# Fitting an antibody Fv to a DUF5348 domain

The site on this DUF5348 domain-containing protein from Eubacteriales posed a mixed chemical problem. Tyrosine rings needed covering, while nearby arginines, a glutamate and exposed backbone needed polar partners to replace the water that a binder would displace.

Target sequence: MKIGFLQKREDGRFELQDENGNYITYFTSGEPIEIFVEGYGWVTGRVEYSDNYGGYYFYNSEGRHRSLYNGIKARCN

Starting Fv: VH: EVQLVESGGGLVQPGGSLRLSCAASGYTFTSYAINWVRQAPGKGLEWMGWISTKRGKPIYADSVKGRFTFSLDTSKSTAYLQMNSLRAEDTAVYYCARDYGPSGFGYWGQGTLVTVSS VL: DIQMTQSPSSLSASVGDRVTITCKASQNVYYDFAWYQQKPGKAPKALIYSISNLQSGVPYRFSGSGSGTDFTLTISSLQPEDFATYYCQQDLDAPFTFGQGTKVEIK

Folding the sequences together gives this model.
């Protein structure tokens, strides 16, 4: 399980970086991700793409979407 | 066709309890969270919380935390709102709404009126 | 909590008028922003999602715009069926708060 923080790169995709800013991995459409939601905990979903959401966003198995942005705590295998 | 139907509203005295139902049809119930929203007469919309239909885990707004409980019966594709220690300010139309991915709250029930009065 | 503040609280307009309603969020809500329409005695209906995208079946006279904290709903030529109350909502972080509403009335 890789844990870190999201950082948007120049092509609009998000990287996972450790607490020191070191590259771990990146996400593209359809790839699984978990994000930490304040007051709720870890939420399982995937990264998806839509121009309607300004590019890459989070979509969970319960049909809940939300924006991705820099500093979101995330994890993946 | 996606449908949400609330029921169980009515007149109840202060301090009383009431259970509302939200019967869902036309989709896979466990694939979409259920939100509860209420509207006092002549007032705006108040988000009360939501429940994960996959995990059964609820999140409550502060205004109802401790007095109201969300639950599910997935075999009946139904969400429940248990209201306890009711107060006059809980008088409202109660809606359930389905979280619909990128489209926000795309499907709403017709609402059920709860009146809390002596 | 993220507060959503609509302006104006009410307005009077005639059929054919251009109507503009604004909504301010107390912090950046990114694309997690929607508009709803509610007619008296009816449930709210989803109108616009993700700032600017029309829900299926919504007429093209409706449009949404904005970013960050400042958002606008525009009705380009008001029709008789558009007299209603309009609500904005953020669904970034719980509680998923609504604006206080804007009532659009017949002049």
């Amino acid at each position: 399980m890789k844990i870190g923080f999201l950082q948007k790169r120049e092509d609009g995709r998000f990287e996972l970086q450790d607490e020191n800013g070191n590259y771990i991995t990146y996400f593209t459409s359809g790839e699984p991700i978990e994000i930490f939601v304040e007051g709720y905990g870890w939420v399982t979903g995937r990264v998806e793409y839509s121009d309607n959401y300004g590019g890459y966003y989070f979509y969970n198995s319960e049909g809940r979407h939300r924006s991705l942005y820099n500093g979101i705590k995330a994890r993946c295998n | 066709e996606v449908q949400l139907v609330e029921s169980g509203g009515g007149l109840v005295q202060p301090g009383g309890s009431l259970r509302l139902s939200c019967a869902a049809s036309g989709y896979t119930f466990t694939s979409y969270a259920i939100n509860w929203v209420r509207q006092a007469p002549g007032k705006g919309l108040e988000w009360m919380g939501w429940i994960s239909t996959k995990r059964g885990k609820p999140i409550y707004a502060d205004s109802v935390k401790g007095r109201f409980t969300f639950s599910l019966d997935t075999s009946k594709s139904t969400a429940y709102l248990q209201m306890n220690s009711l107060r006059a300010e809980d008088t409202a139309v109660y809606y359930c709404a389905r979280d619909y991915g990128p489209s926000g709250f795309g499907y709403w029930g017709q609402g059920t009126l709860v009146t809390v009065s002596s | 909590d993220i507060q959503m503040t609509q302006s104006p609280s009410s307005l009077s307009a005639s059929v054919g008028d251009r109507v503009t309603i604004t909504c301010k969020a107390s912090q950046n809500v990114y694309y997690d922003f929607a508009w709803y329409q509610q007619k008296p005695g009816k449930a709210p209906k989803a109108l616009i999602y993700s700032i600017s995208n029309l829900q299926s079946g919504v007429p093209y006279r409706f449009s949404g715009s904005g970013s960050g904290t400042d958002f606008t709903l525009t009705i380009s030529s008001l029709q008789p069926e558009d007299f209603a109350t309009y609500y904005c909502q953020q669904d970034l972080d719980a509680p998923f708060t609504f604006g206080q509403g804007t009532k659009v009335e017949i002049k």

All structures and binding effects described here were inferred by computation, not observed. Numbering is sequential along each chain. Binder residues carry VH or VL, and unprefixed residues belong to the target. Each variant was built on and compared with the reference, the best design up to that point.

## VH K54T/G104L and VL D32E

This variant ranked far worse than the start. VH Lys54 had hydrogen-bonded to Ser61 and Glu62, VH Gly104 had grazed His65, and VL Asp32 had bonded to both the side chain and backbone of Ser67. The new complex could not be modelled reliably, and no single substitution could be blamed.

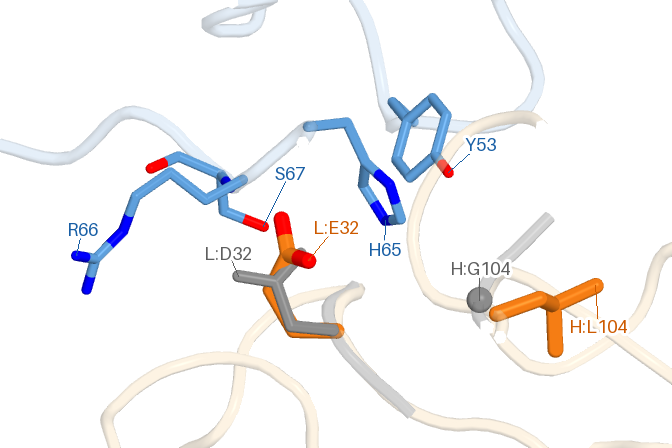
VL D32E and VH G104L overlaid on the earlier pose near Tyr53, His65, Arg66 and Ser67, with old side chains gray, new ones orange and target residues blue. These views use one predicted model apiece and draw its polar contacts as dashes; a bond that most other predictions lack is treated as absent in the text.

## VH Y32H

VH Y32H was predicted to be neutral and was not kept. The CDR-H1 tyrosine had rested on Gly63, whereas histidine only brushed Glu62 and Gly63. Elsewhere, hydrogen bonds to those residues disappeared, perhaps offset by a new one between VL Leu92 and Arg64.

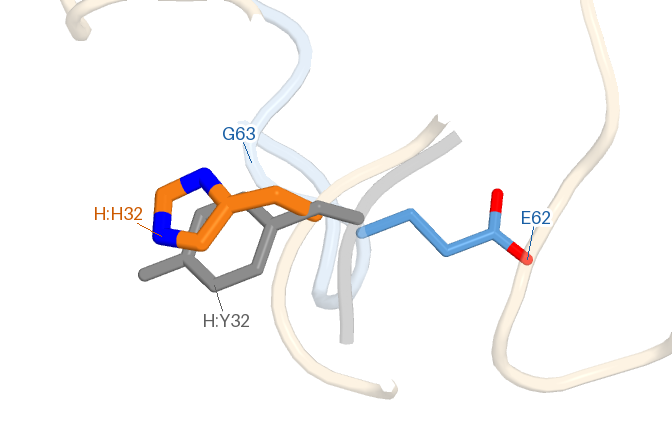
VH Y32H beside Glu62 and Gly63.

## VH D99N

VH D99N ranked better and became the reference. The CDR-H3 aspartate had formed a salt bridge with Arg64, which asparagine scarcely reached, and contacts with Tyr40 and Glu62 were also lost. These losses did not explain the gain, although burying the carboxylate may have cost more than the bridge repaid.

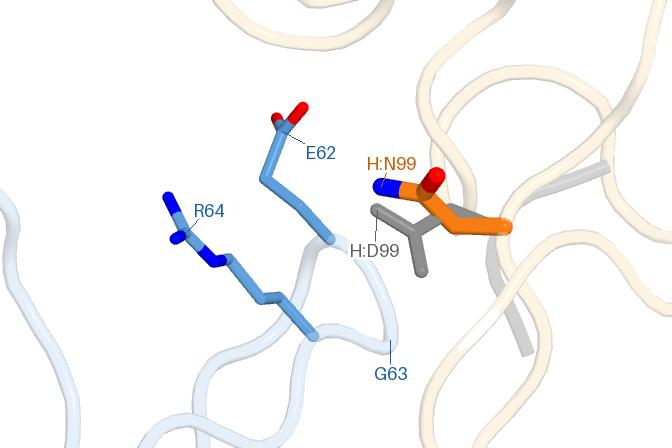
VH D99N near Glu62, Gly63 and Arg64.

## VH A33Q/P58A/G101P

Together, these substitutions were expected to enhance affinity, and all were carried forward. VH Gln33 lightly touched Arg64 as well as Glu62, VH position 58 still made no lasting contact, and VH Pro101 gave up glycine's backbone hydrogen bond to His65. Neighbouring VH Pro102 now lay against His65, and packing on Tyr40 and Glu62 returned. Proline may have stiffened CDR-H3 usefully, but its effect was not isolated.

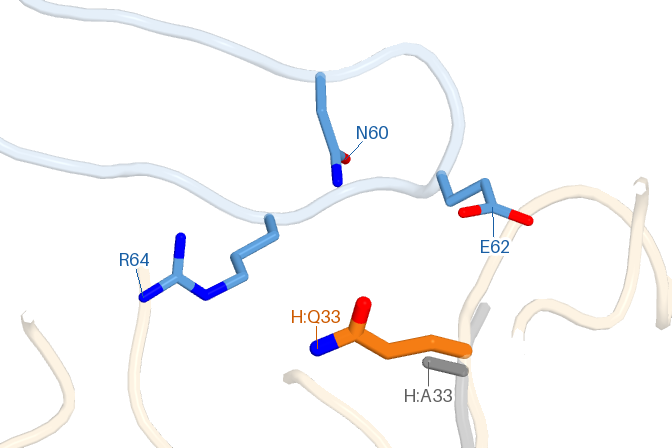
VH A33Q near Asn60, Glu62 and Arg64.

## VH S103A

With VH S103A the ranking hardly moved, so serine stayed. Its hydrogen bond to Tyr53 gave way to alanine packing against the same residue, apparently an even exchange.

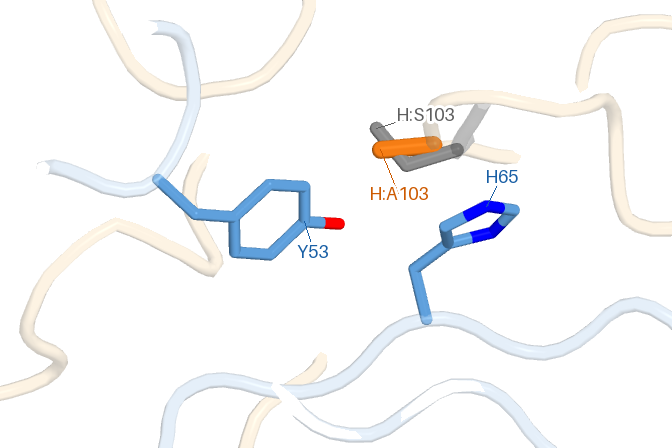
VH S103A beside Tyr53 and His65.

## VH Y32D and VL Y30F/Y31V

This combination was a much poorer predicted binder. VH Tyr32 had covered Gly63, VL Tyr30 had lain against Ser67 and Tyr69, and VL Tyr31 against Tyr53 and Gly54. No dependable binding mode remained, plausibly because two broad aromatic surfaces went at once.

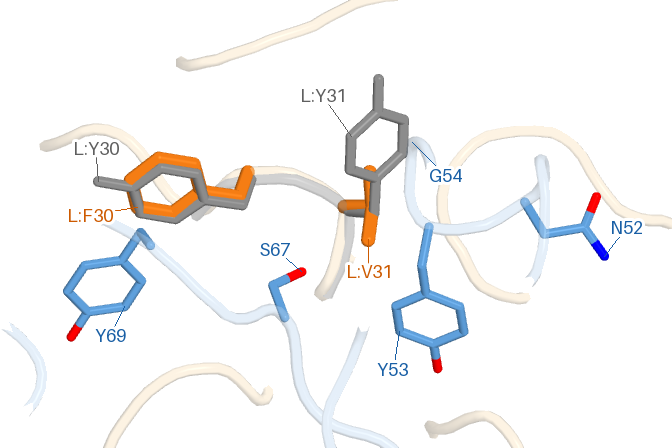
VL Y30F/Y31V overlaid on the earlier pose near Tyr53, Gly54, Ser67 and Tyr69.

## VH S52K

VH S52K was predicted to be strongly deleterious. The CDR-H2 serine had hydrogen-bonded to Glu62, and with lysine the Fv could not be placed with confidence. A positive charge might seem to suit glutamate, but this position probably had room only for a short side chain.

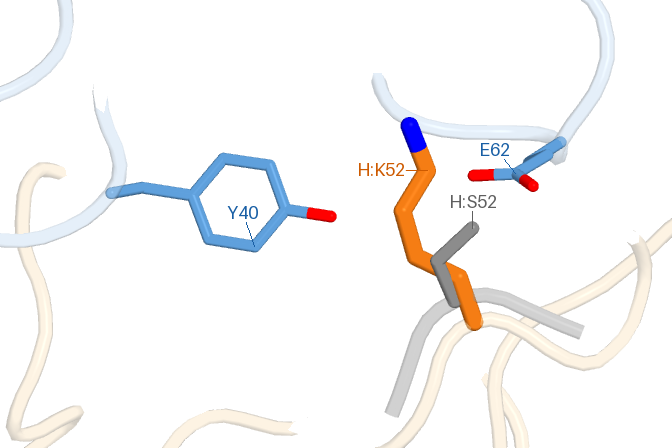
VH S52K near Tyr40 and Glu62.

## VH I59V

VH I59V ranked level with the reference and was set aside. Valine, one carbon smaller, still packed against Tyr40, suggesting that isoleucine's extra carbon contributed little.

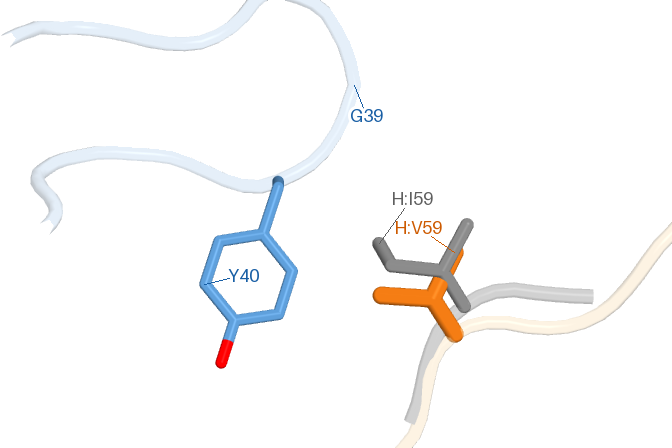
VH I59V beside Gly39 and Tyr40.

## VL D32Y

The VL D32Y variant ranked far worse. Aspartate had fitted against Arg66 and Ser67 while hydrogen-bonding to the serine's backbone and hydroxyl. Tyrosine yielded no convincing complex, probably because a bulky ring could not reproduce that close polar fit.

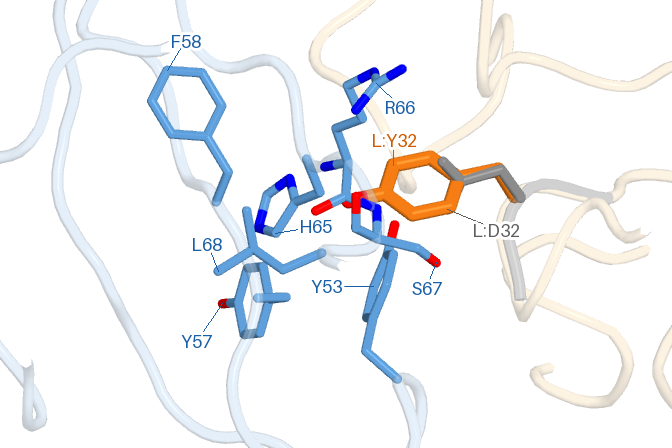
VL D32Y overlaid on the earlier pose near Tyr53, His65, Arg66 and Ser67.

## VL S50T

VL S50T ranked far better and became the reference. Serine in CDR-L2 had packed against Tyr53 alone, while threonine also reached Asn52, which VL Asn53 ceased to pack against. The added methyl group may have filled a small gap without sacrificing the hydroxyl, though the contact change was modest for so large a gain.

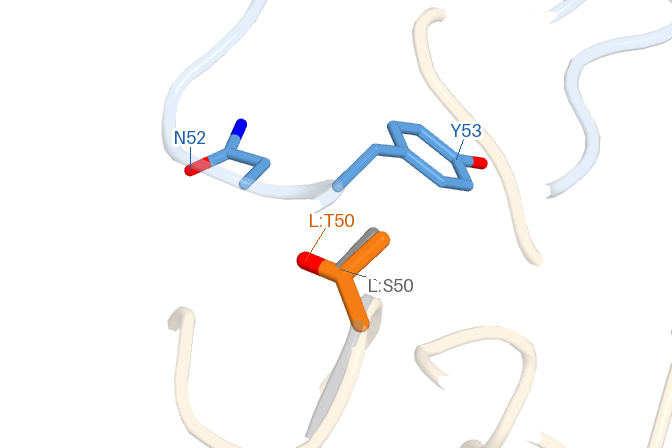
VL S50T beside Asn52 and Tyr53.

## VH S103L

VH S103L was expected to reduce affinity sharply. Serine only skimmed Tyr53 in this reference, whereas leucine packed against both Tyr53 and His65, so lost contact was not the explanation. Since alanine had been tolerated, the likelier problem was bulk.

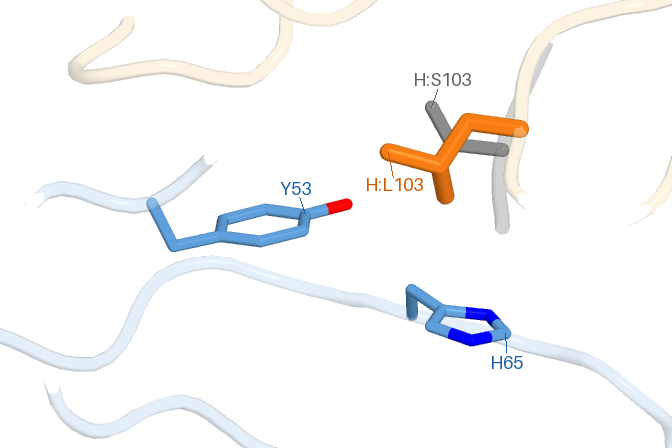
VH S103L beside Tyr53 and His65.

## VH S31K/I59L/N99S

This set gave a better predicted binder and was adopted whole. VH Lys31 and VH Ser99 preserved their predecessors' hydrogen bonds to the Gly63 backbone. VH Leu59 extended its packing from Tyr40 to Gly39, and VL Asp93 gained contact with Tyr69. Broader packing may have helped, but the credit could not be divided.

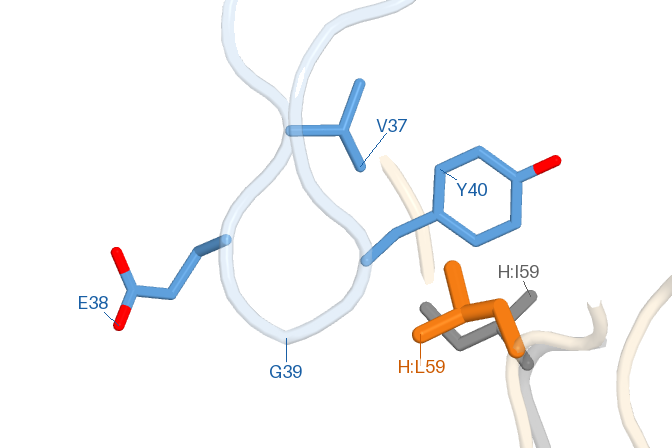
VH I59L near Val37, Glu38, Gly39 and Tyr40.

## VH R55M

The prediction for VH R55M was neutral, and arginine was retained. Its hydrogen bond to Thr44 gave way to a glancing methionine contact with Glu62, and VL Leu92 lost its packing on Ser67. The Thr44 bond therefore seemed dispensable.

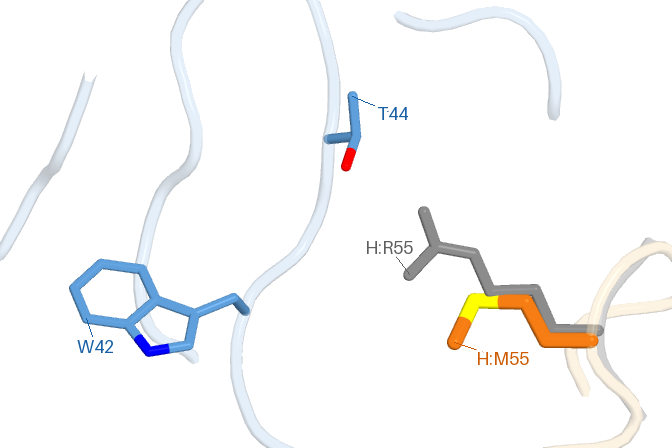
VH R55M near Trp42 and Thr44.

## VL D32H

VL D32H produced a much poorer predicted binder. As with tyrosine, replacing the aspartate that held Ser67 left no trustworthy pose. Glutamate had fared similarly, albeit alongside other substitutions, which suggested a need for both the carboxylate and its short reach.

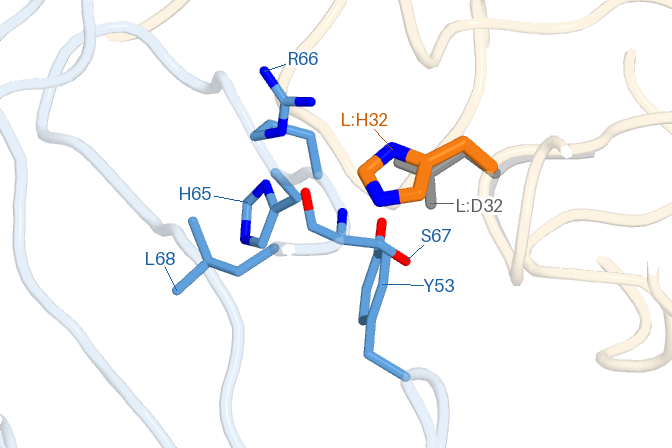
VL D32H overlaid on the earlier pose near His65, Arg66 and Ser67.

## VH K57V and VL L92I/D93E

This variant ranked worse. VH Val57 still touched Tyr40 but lacked lysine's hydrogen bond to its backbone. VL Glu93 kept the Arg66 salt bridge and Tyr69 hydrogen bond but lost packing on Tyr69, while VL Ile92 added a backbone bond to Arg66. VH Lys54 also released Ser61, and together the losses apparently outweighed the gain.

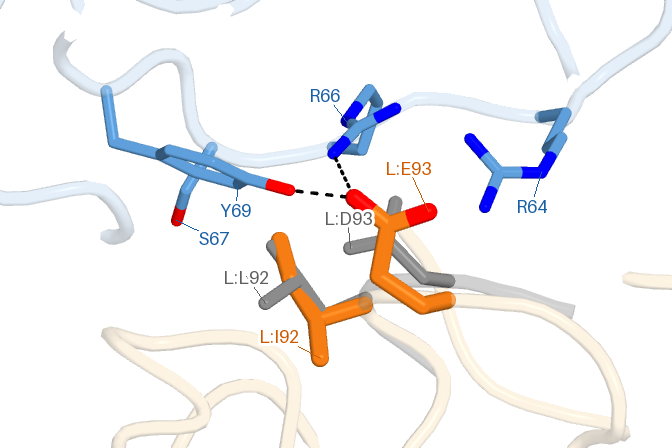
VL L92I/D93E near Arg64, Arg66, Ser67 and Tyr69.

## VH L59F/S103M and VL Y30K

These substitutions were predicted to be strongly deleterious. They altered the residues meeting Gly39 and Tyr40, Tyr53, and Ser67 and Tyr69, respectively, and the binding geometry became uncertain. VH Met103 may have repeated leucine's apparent crowding, although either companion could have contributed.

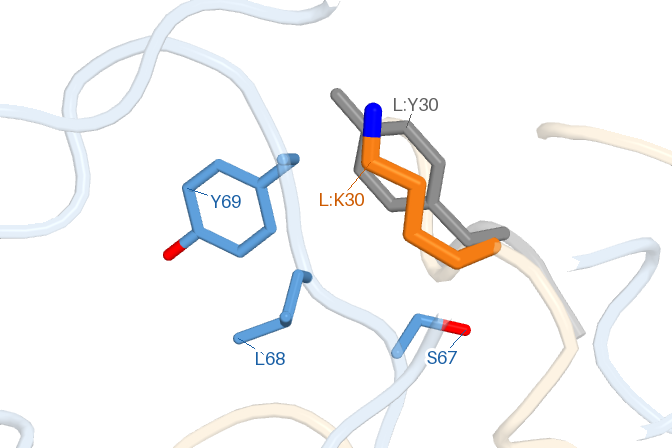
VL Y30K overlaid on the earlier pose near Ser67, Leu68 and Tyr69.

## VH Y32F/L59Q and VL Y31L

A large reduction in affinity was expected for this variant. VH Phe32 still covered Gly63, but VH Gln59 lost Gly39 and VL Leu31 lost Gly54, each retaining its neighbouring target tyrosine. CDR-L2 contacts with Asn52 and the VH Lys54 bond to Ser61 also vanished. The fit seemed to loosen in several places, with no single cause isolated.

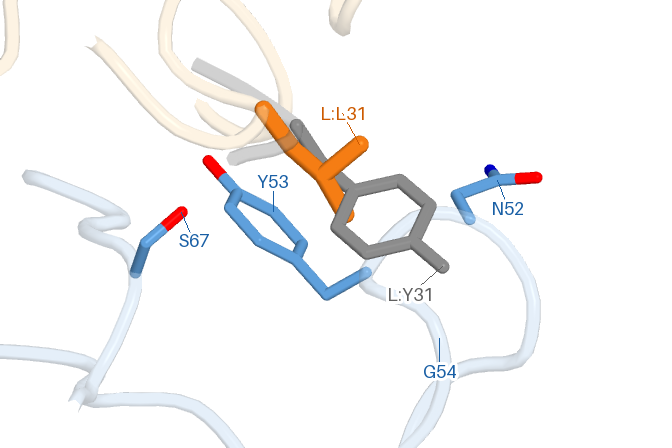
VL Y31L near Asn52, Tyr53, Gly54 and Ser67.

## VL L92I

Alone, VL L92I ranked about the same and was not kept. Isoleucine preserved the contacts with Arg64, Ser67 and Tyr69 and again added a backbone bond to Arg66. Elsewhere, contacts with Arg64 and Glu62 appeared and a bond to His65 was lost. The earlier decline with this substitution therefore more likely involved VH K57V, VL D93E or the combination.

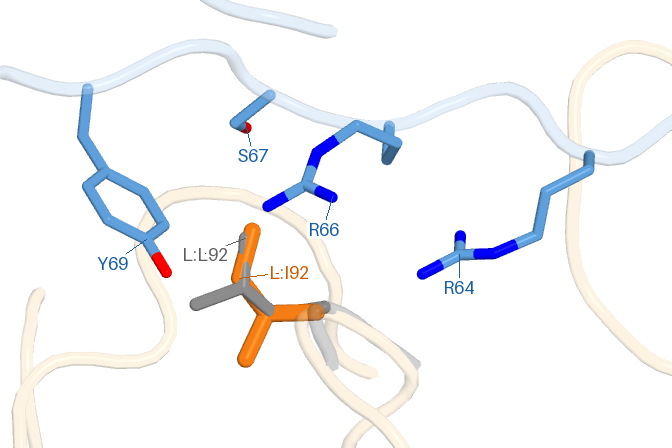
VL L92I near Arg64, Arg66, Ser67 and Tyr69.

## The final design and what the target favored

The best design carried VH S31K/A33Q/P58A/I59L/D99S/G101P and VL S50T. It ranked far better than the start, with a confidently predicted interface.

Final Fv: VH: EVQLVESGGGLVQPGGSLRLSCAASGYTFTKYQINWVRQAPGKGLEWMGWISTKRGKALYADSVKGRFTFSLDTSKSTAYLQMNSLRAEDTAVYYCARSYPPSGFGYWGQGTLVTVSS VL: DIQMTQSPSSLSASVGDRVTITCKASQNVYYDFAWYQQKPGKAPKALIYTISNLQSGVPYRFSGSGSGTDFTLTISSLQPEDFATYYCQQDLDAPFTFGQGTKVEIK

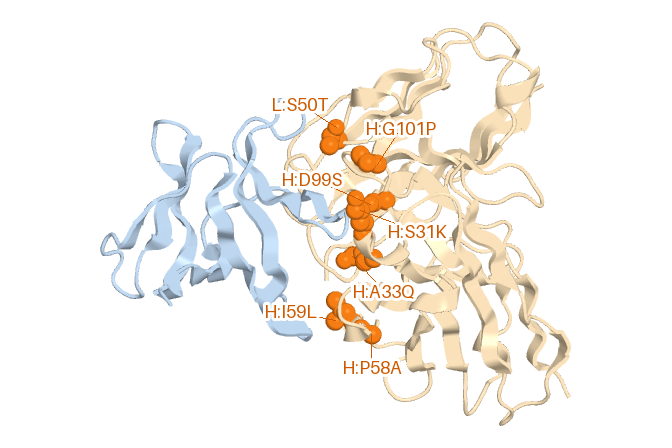
The final complex, with the target pale blue, the binder pale orange and side chains that differ from the start as orange spheres.

The predictions favored a close polar fit along the target's Glu62 to Ser67 stretch. Short side chains appeared important at VH Ser52, facing Glu62, and VL Asp32, facing Ser67. VL Asp93 paired with Arg66, whereas VH position 99 did better with a neutral polar residue than with a salt bridge to Arg64.

Around that stretch, the favored designs kept aromatic rings at VL positions 30 and 31, although these were changed only in combinations, and covered Tyr40 with VH Trp50, VH Lys57 and an aliphatic residue at VH position 59. Threonine at VL position 50, against Asn52 and Tyr53, gave the clearest single gain. The predictions argued against lysine at VH position 52, rings at VL position 32 and bulk at VH position 103, where serine or alanine sufficed.